User: The target is bacterial large ribosomal subunit protein uL18.

Target sequence: MKRLFNPTKNKLRQARHSRVRADVKGTAQTPRLSVFRSLKKISAQLIDDDKGQTLCAADGSQIKEKKAEGYGGKAAQSFLTGKLLAEKAQKKNIVKIVFDRGGYKYHGRVKALAEGARAGGLQF

Starting nanobody: QLQLVESGGGLVQAGGSMRLSCAASGSISSSFMGWHRQAPGKQRELVAAIARGATYYDDSVKGRFTISRDNTKNTVYLQMNSLKVEDTAVYYCARVDDDDPNKWYWGQGTQVTVSS

Backbone model:
Amino acid sequence: MKRLFNPTKNKLRQARHSRVRADVKGTAQTPRLSVFRSLKKISAQLIDDDKGQTLCAADGSQIKEKKAEGYGGKAAQSFLTGKLLAEKAQKKNIVKIVFDRGGYKYHGRVKALAEGARAGGLQF
Amino acid sequence: QLQLVESGGGLVQAGGSMRLSCAASGSISSSFMGWHRQAPGKQRELVAAIARGATYYDDSVKGRFTISRDNTKNTVYLQMNSLKVEDTAVYYCARVDDDDPNKWYWGQGTQVTVSS
């Protein structure tokens, strides 16, 4: 029963994410790149939706390098997180992915992460 | 609809150089731009890409190819040096869609043939 609970921005994002995920599905050969963004962090996973299994992941909080040419601040962190994910994926012989922007708009930090993933060699 | 038109391809001897150009019908300053190639009987592969100031190169061309762009002319370039016979392919300029990162817009392609 809904009482005294107001929807939050995170709840609205989760609803948008559900609609996007319905149109985007990952497999072992072409996993889904799923993005999570908070105020201070960004992370991403490669997911096999057929098995409900995360194949690899990268967390922006583990990125020590703070500079990526052409990117500033949080965008640089996001770019480097995407690049790190791509490096981990290549070790698992994963090259092709499908990008799931997770209910976020494709700009800013989410766009930087996708660009980093491409710069690291992921194809989508 | 943004259009991409490649030029600069042709026949070149191994060890030679060639520069490809890609003219865009609109602004590319915020776009992820790439050069892909497709050799006969093979899948299209990303060769080089540029986003803002960051670049990517496939290992097979690293050190030999340079991607660049001129945002005032809405043009992307691929400078190809020390060309090898295995670089023979149709080269495509491509741009990632502004809203759907899984979608590319492609040019018509330009043939590069490297003879020994």

Advisor: All structures and binding effects here are predictions, not measurements, and may be mistaken.

User: The first round changes the binder by Phe32→Gly + Tyr56→Phe. In CDR1, Phe32 rests against target Glu115 and Arg118; in CDR2, Tyr56 meets target Ala119 and Gly121. Does predicted binding stay intact?

Advisor: Yes, and it is predicted to improve, so this becomes the reference. Gly32 has no stable contact, while Phe56 keeps both partners without the hydroxyl. Binder Pro101 gains target Phe124, and binder Val96 loses target Arg118. Removing bulk may let the nanobody settle differently, but neither change can be credited alone.

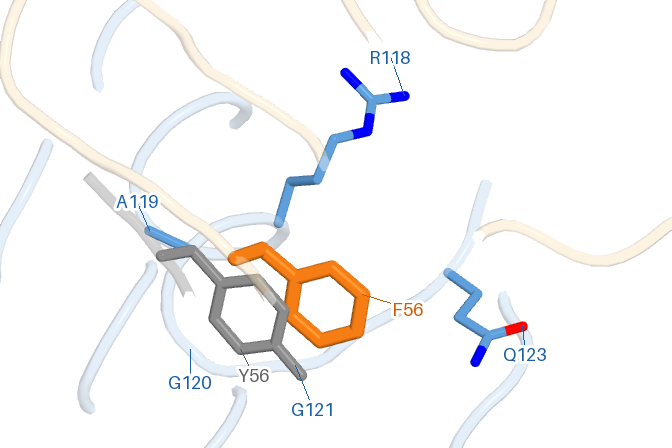
Tyr56→Phe near target Ala119 and Gly121, with the old side chain gray, the new one orange and target residues blue. These views use one predicted model apiece and draw its polar contacts as dashes; only those that persist from model to model count as bonds in the text.

User: Binder Ser30 makes a backbone hydrogen bond to target Lys111, and Gly53 in CDR2 grazes target Glu69. Classify predicted binding after Ser30→Ala + Gly53→Pro as increased, decreased or unchanged.

Advisor: Essentially unchanged in the prediction, so the reference stays. Ala30 keeps the bond, which needs no serine hydroxyl. Pro53 lies against target Glu69 and Gly70 without evident benefit.

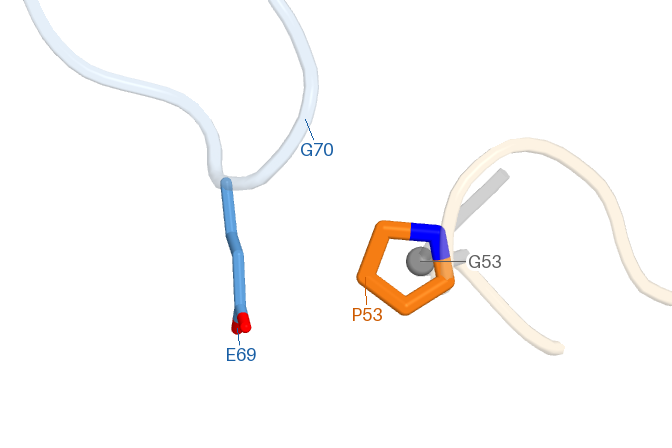
Gly53→Pro beside target Glu69 and Gly70.

User: Binder Phe56 contacts target Ala119 and Gly121. Pro101 in CDR3 sits against target Phe99, Tyr106 and Phe124, its backbone bonding to target Arg118. Is Phe56→Met + Pro101→Ala predicted to bind more tightly or loosely than the reference?

Advisor: Neither; computed affinity roughly matches. Met56 meets target Arg118 and Ala119, and Ala101 keeps proline's contacts. Another small nonpolar residue apparently suits this aromatic patch.

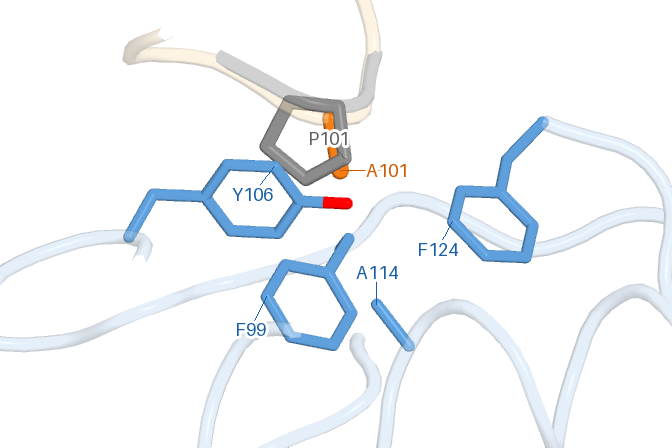
Pro101→Ala among target Phe99, Tyr106 and Phe124.

User: Thr55 in CDR2 brushes target Ala119, while Asn102 in CDR3 rests on target Phe99 and hydrogen-bonds to its backbone. Say whether Thr55→Ile + Asn102→Lys hurts or helps predicted binding.

Advisor: It hurts predicted binding badly, and no reliable pose emerges. Lysine may be unable to replace asparagine's short amide against the target backbone, though Ile55 could also contribute.

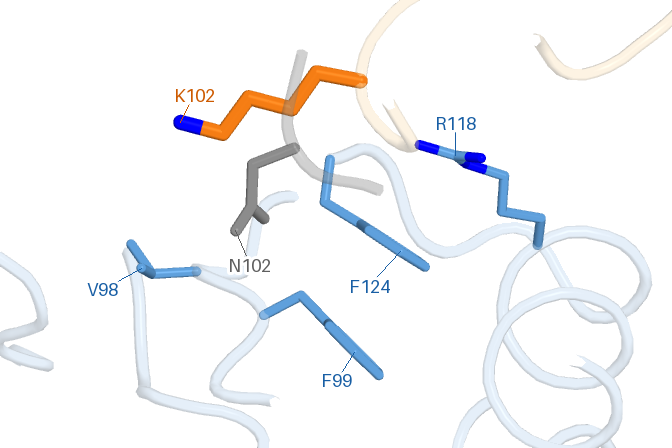
Asn102→Lys near target Val98 and Phe99.

User: Arg52 in CDR2 lies against target Tyr71 and forms a salt bridge with target Glu115; binder Thr55 skims target Ala119. Does Arg52→Lys + Thr55→Leu improve predicted binding?

Advisor: No, the computed effect is roughly neutral. Lys52 contacts target Gly70 and Tyr71 without the salt bridge, Leu55 remains peripheral, and binder Ala51 gains a backbone bond to target Tyr71. Lysine's similar length, flexibility and charge probably make it an adequate substitute.

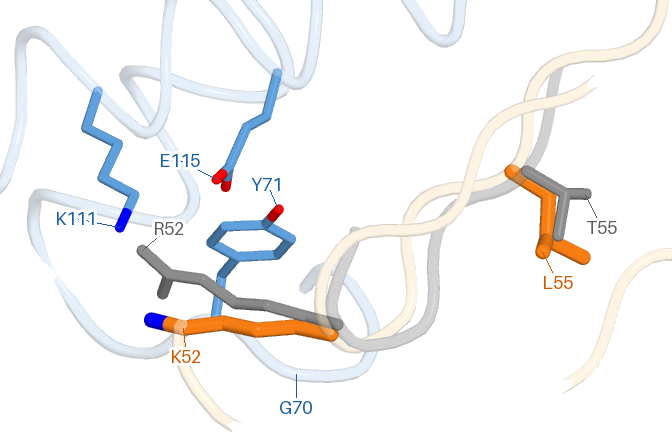
Arg52→Lys + Thr55→Leu with target Gly70, Tyr71 and Glu115.

User: Arg52→Trp replaces that same arginine beside target Tyr71 and Glu115. Is the nanobody expected to stick better?

Advisor: No, predicted binding is far worse, with no dependable placement on the target. A broad, rigid ring may not fit where slender arginine and lysine do, and it also removes the positive charge.

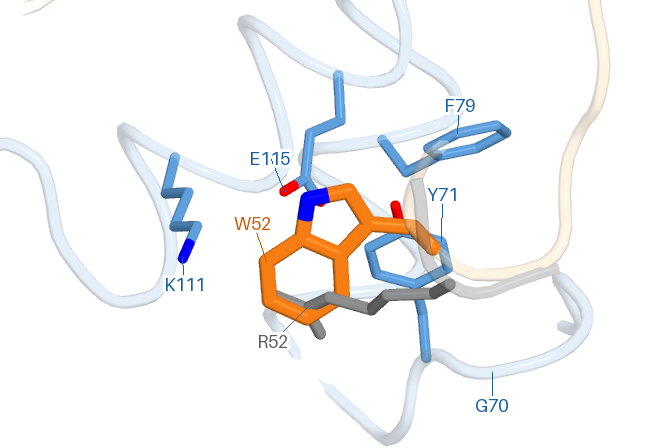
Arg52→Trp overlaid on the earlier design's pose, near target Tyr71 and Glu115.

User: Binder Asn102 contacts target Phe99 and bonds to its backbone. Does Asn102→Asp leave predicted binding intact?

Advisor: No, it severely impairs predicted binding and leaves the pose uncertain. Aspartate has nearly the same shape, but is charged and lacks the amide's hydrogen-bond donor. Together with the lysine variant, this suggests the site needs a compact, neutral donor.

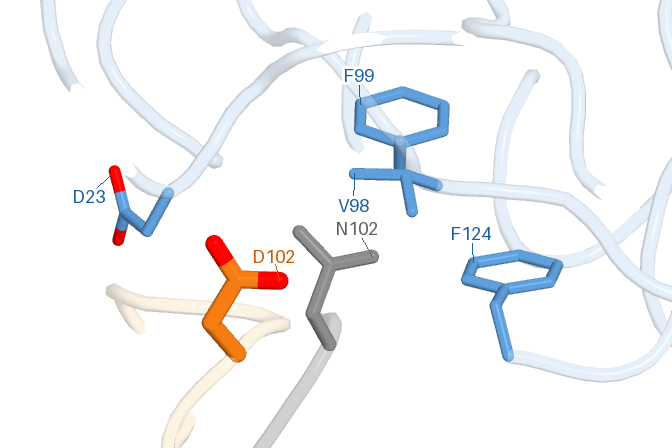
Asn102→Asp overlaid on the earlier design's pose, near target Val98 and Phe99.

User: Binder Gly53 only grazes target Glu69. Is predicted binding increased, decreased or unchanged by Gly53→Arg?

Advisor: Predicted binding increases, and Arg53 joins Gly32 and Phe56 in the reference. It rests on target Glu69, and their backbones hydrogen-bond. Binder Ala54 also reaches Glu69, while binder Arg52 loses its salt bridge to target Glu115. A closer fit along this target loop plausibly outweighs that loss.

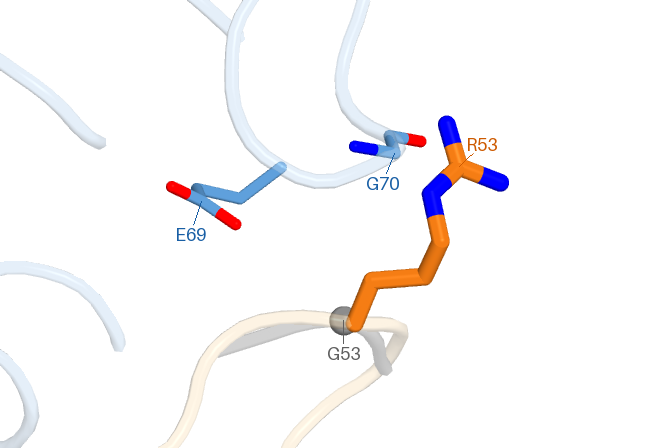
Gly53→Arg beside target Glu69 and Gly70.

User: Arg53→Met + Thr55→Val replaces that new partner of target Glu69 and the threonine brushing target Ala119. Is modelled binding tighter or looser than the reference's?

Advisor: Looser, in the prediction. Met53 touches target Glu69 and Gly70 but lacks the backbone bond, and binder Ala54 loses Glu69. Val55 still hardly reaches the target. The lost bond is a likely cause, although either change could be responsible.

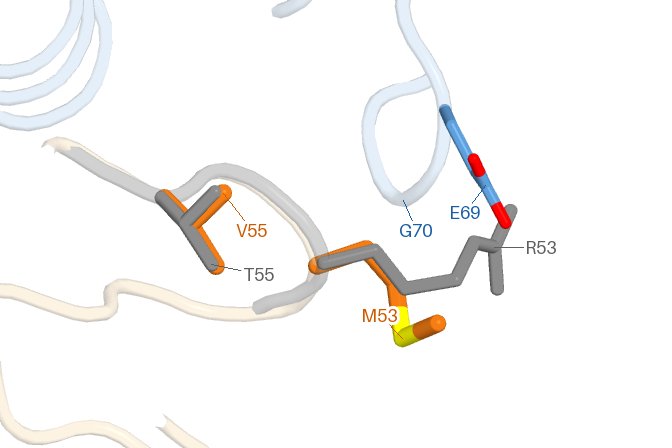
Arg53→Met + Thr55→Val with target Glu69 and Gly70.

User: Asp99 in CDR3 hydrogen-bonds through its backbone to target Arg101. Does Asp99→Asn hurt or help predicted binding?

Advisor: Neither; predicted binding is about the same. Asn99 preserves the backbone bond, so the negative charge seems dispensable.

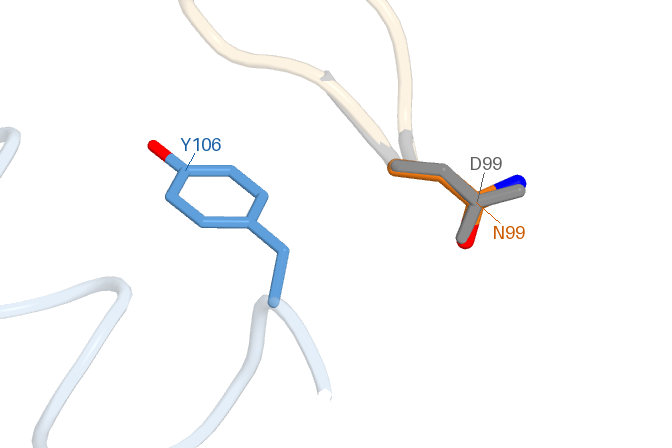
Asp99→Asn near target Tyr106.

User: Binder Arg52 now bonds to target Gly70's backbone and leans on target Tyr71, while binder Arg53 pairs backbones with target Glu69. Does Arg52→Tyr + Arg53→Asn improve predicted binding?

Advisor: No, it makes predicted binding much worse. Tyr52 retains target Tyr71, but Asn53 only skims target Glu69 and Gly70, and both hydrogen bonds disappear. This echoes the tryptophan result at position 52, though Asn53 may share the blame.

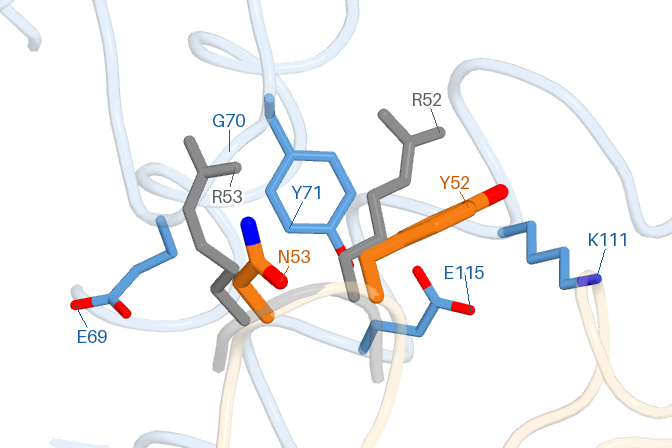
Arg52→Tyr + Arg53→Asn near target Glu69, Gly70 and Tyr71.

User: Arg52→Pro + Asp99→Ser alters the binder's partners for target Gly70 and Tyr71, and for target Arg101. Is it expected to stick better?

Advisor: No, computed binding falls sharply. Pro52 merely grazes target Glu115, and Ser99 brushes target Arg101 and Tyr106. Binder Arg53 trades its bond with target Glu69 for one with Gly70 and reaches Tyr71. Binder Ala54 loses target Glu69, and binder Trp104 loses target Arg118. Proline may distort CDR2, but this pair cannot separate the causes.

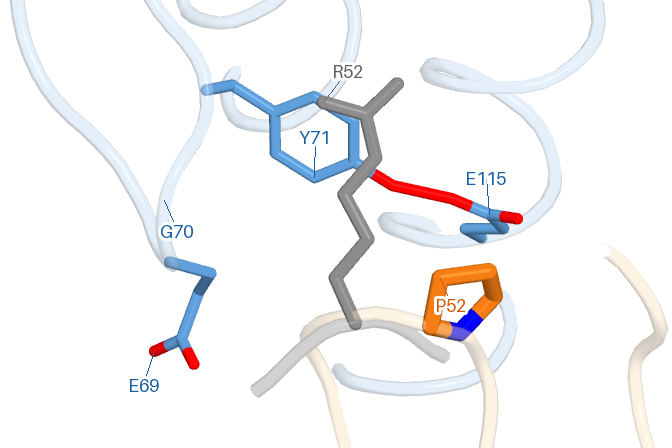
Arg52→Pro with target Gly70, Tyr71 and Glu115.

User: Trp104 in CDR3 lies against target Arg118 and hydrogen-bonds to target Phe124's backbone. Does predicted binding survive Trp104→Glu intact?

Advisor: No, predicted binding is greatly impaired. Glu104 scarcely reaches target Phe124, the pose shifts, and CDR2 loses its bonds to target Glu69 and Gly70. Tryptophan offers a flat face for arginine and a ring NH for bonding. Glutamate has neither, and a charge opposite to arginine's apparently cannot compensate.

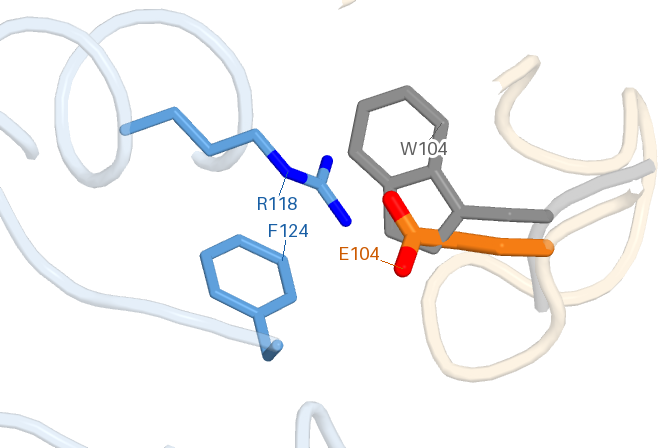
Trp104→Glu beside target Arg118 and Phe124.

User: Binder Pro101 nestles against target Phe99, Tyr106 and Phe124 and bonds to target Arg118. Classify the predicted effect of Pro101→Ile on binding.

Advisor: Predicted binding is strongly decreased, and the complex has no trustworthy arrangement. Since alanine is tolerated, branched isoleucine is probably too bulky, however well its hydrophobicity suits aromatic neighbors.

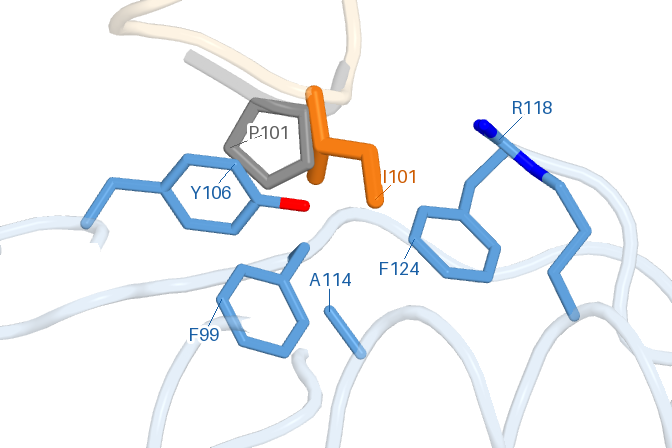
Pro101→Ile among target Phe99, Tyr106 and Phe124.

User: Arg53→Glu reverses the charge of the residue resting on target Glu69 and bonding to its backbone. Is the variant a tighter or looser binder in the prediction?

Advisor: Neither; predicted affinity is close to the reference's, so Arg53 stays. Glu53 keeps both interactions, touches target Gly70 and bonds to its backbone too. The earlier gain therefore seems to reflect backbone pairing more than charge attraction.

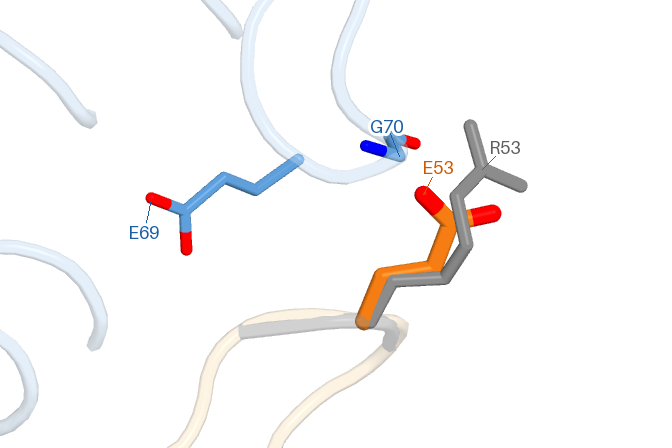
Arg53→Glu beside target Glu69 and Gly70.

User: Binder Arg52 engages target Gly70 and Tyr71, and binder Trp104 engages target Arg118 and Phe124. Say whether Arg52→Glu + Trp104→Glu hurts or helps predicted binding.

Advisor: It hurts predicted binding severely, leaving no credible pose. Glu104 alone is already very damaging, so this round says little about Glu52.

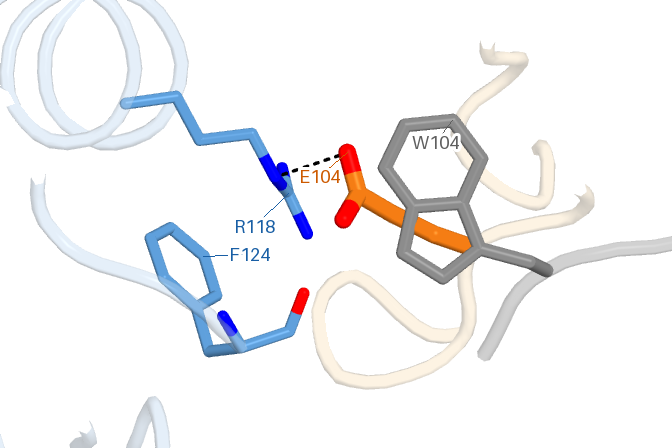
Trp104→Glu with target Arg118 and Phe124.

User: Asp98 in CDR3 lightly touches target Tyr106. Does Asp98→Asn improve predicted binding?

Advisor: No, it is predicted to be about neutral. Asn98 makes the same glancing contact, suggesting that charge matters little at this edge.

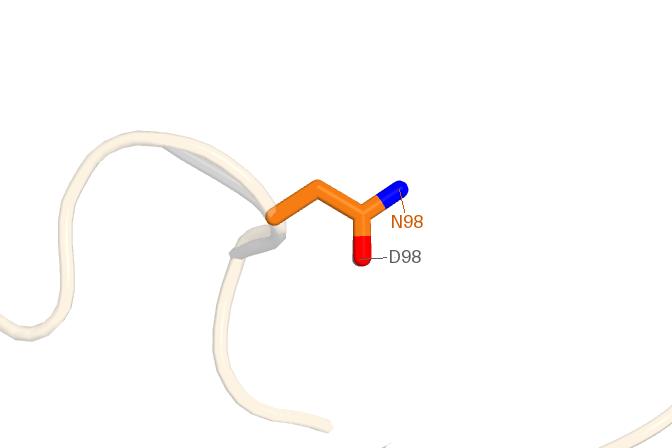
Asp98→Asn, with no target residue close enough to be drawn.

User: Asp98→Thr + Pro101→Ser changes that neighbor of target Tyr106 and the proline contacting target Phe99, Tyr106, Arg118 and Phe124. Is the binder predicted to stick better?

Advisor: No, modelled binding is far worse, and the binder cannot be placed reliably. Serine is small, but its hydroxyl may be costly to bury among aromatic rings. A contribution from Thr98 cannot be excluded.

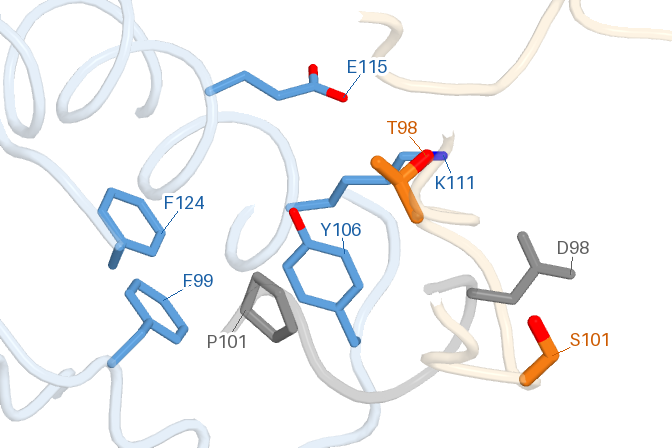
Asp98→Thr + Pro101→Ser overlaid on the earlier design's pose, near target Phe99, Tyr106 and Phe124.

User: Binder Arg52 bonds to target Gly70 and rests on target Tyr71. Does Arg52→Pro alone leave predicted binding intact?

Advisor: No, predicted binding drops steeply even without Ser99. Pro52 just brushes target Glu115, and binder Arg53 and Ala54 lose target Glu69, although binder Phe56 gains target Arg118. Proline's short reach and constrained backbone probably disrupt the fit between the loops.

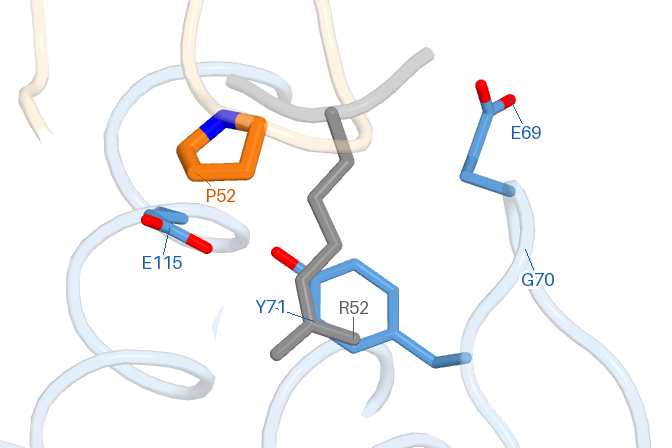
Arg52→Pro near target Glu69, Gly70, Tyr71 and Glu115.

User: Which design is best overall, and what does this target want?

Advisor: The best carries Phe32→Gly + Gly53→Arg + Tyr56→Phe. It is predicted to bind far better than the start, with a confidently modelled interface.

Final sequence: QLQLVESGGGLVQAGGSMRLSCAASGSISSSGMGWHRQAPGKQRELVAAIARRATFYDDSVKGRFTISRDNTKNTVYLQMNSLKVEDTAVYYCARVDDDDPNKWYWGQGTQVTVSS

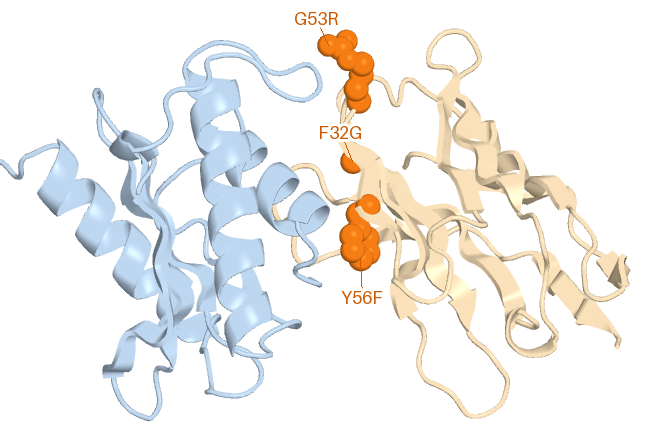
The whole final complex, with the target pale blue, the binder pale orange and side chains that differ from the start as orange spheres.

In CDR3, the predictions favor a small nonpolar residue at 101, proline or alanine, against target Phe99, Tyr106 and Phe124. They also favor Asn102's neutral amide at target Phe99's backbone, and Trp104's ring at target Arg118 and Phe124. Either charge at binder 98 or 99 appears optional.

In CDR2, they favor long, flexible, positive arginine or lysine at 52 beside target Tyr71, and a residue at 53 that keeps backbone pairing with target Glu69, as arginine and glutamate do. Phenylalanine or methionine suits 56 near target Ala119, while CDR1's Gly32 is supported only together with Phe56.

The predictions argue against tryptophan or proline at binder 52, isoleucine at 101, aspartate at 102 and glutamate at 104. Binder Tyr52, Met53, Asn53, Ser101 and Lys102 also look risky, though each appears only alongside another change.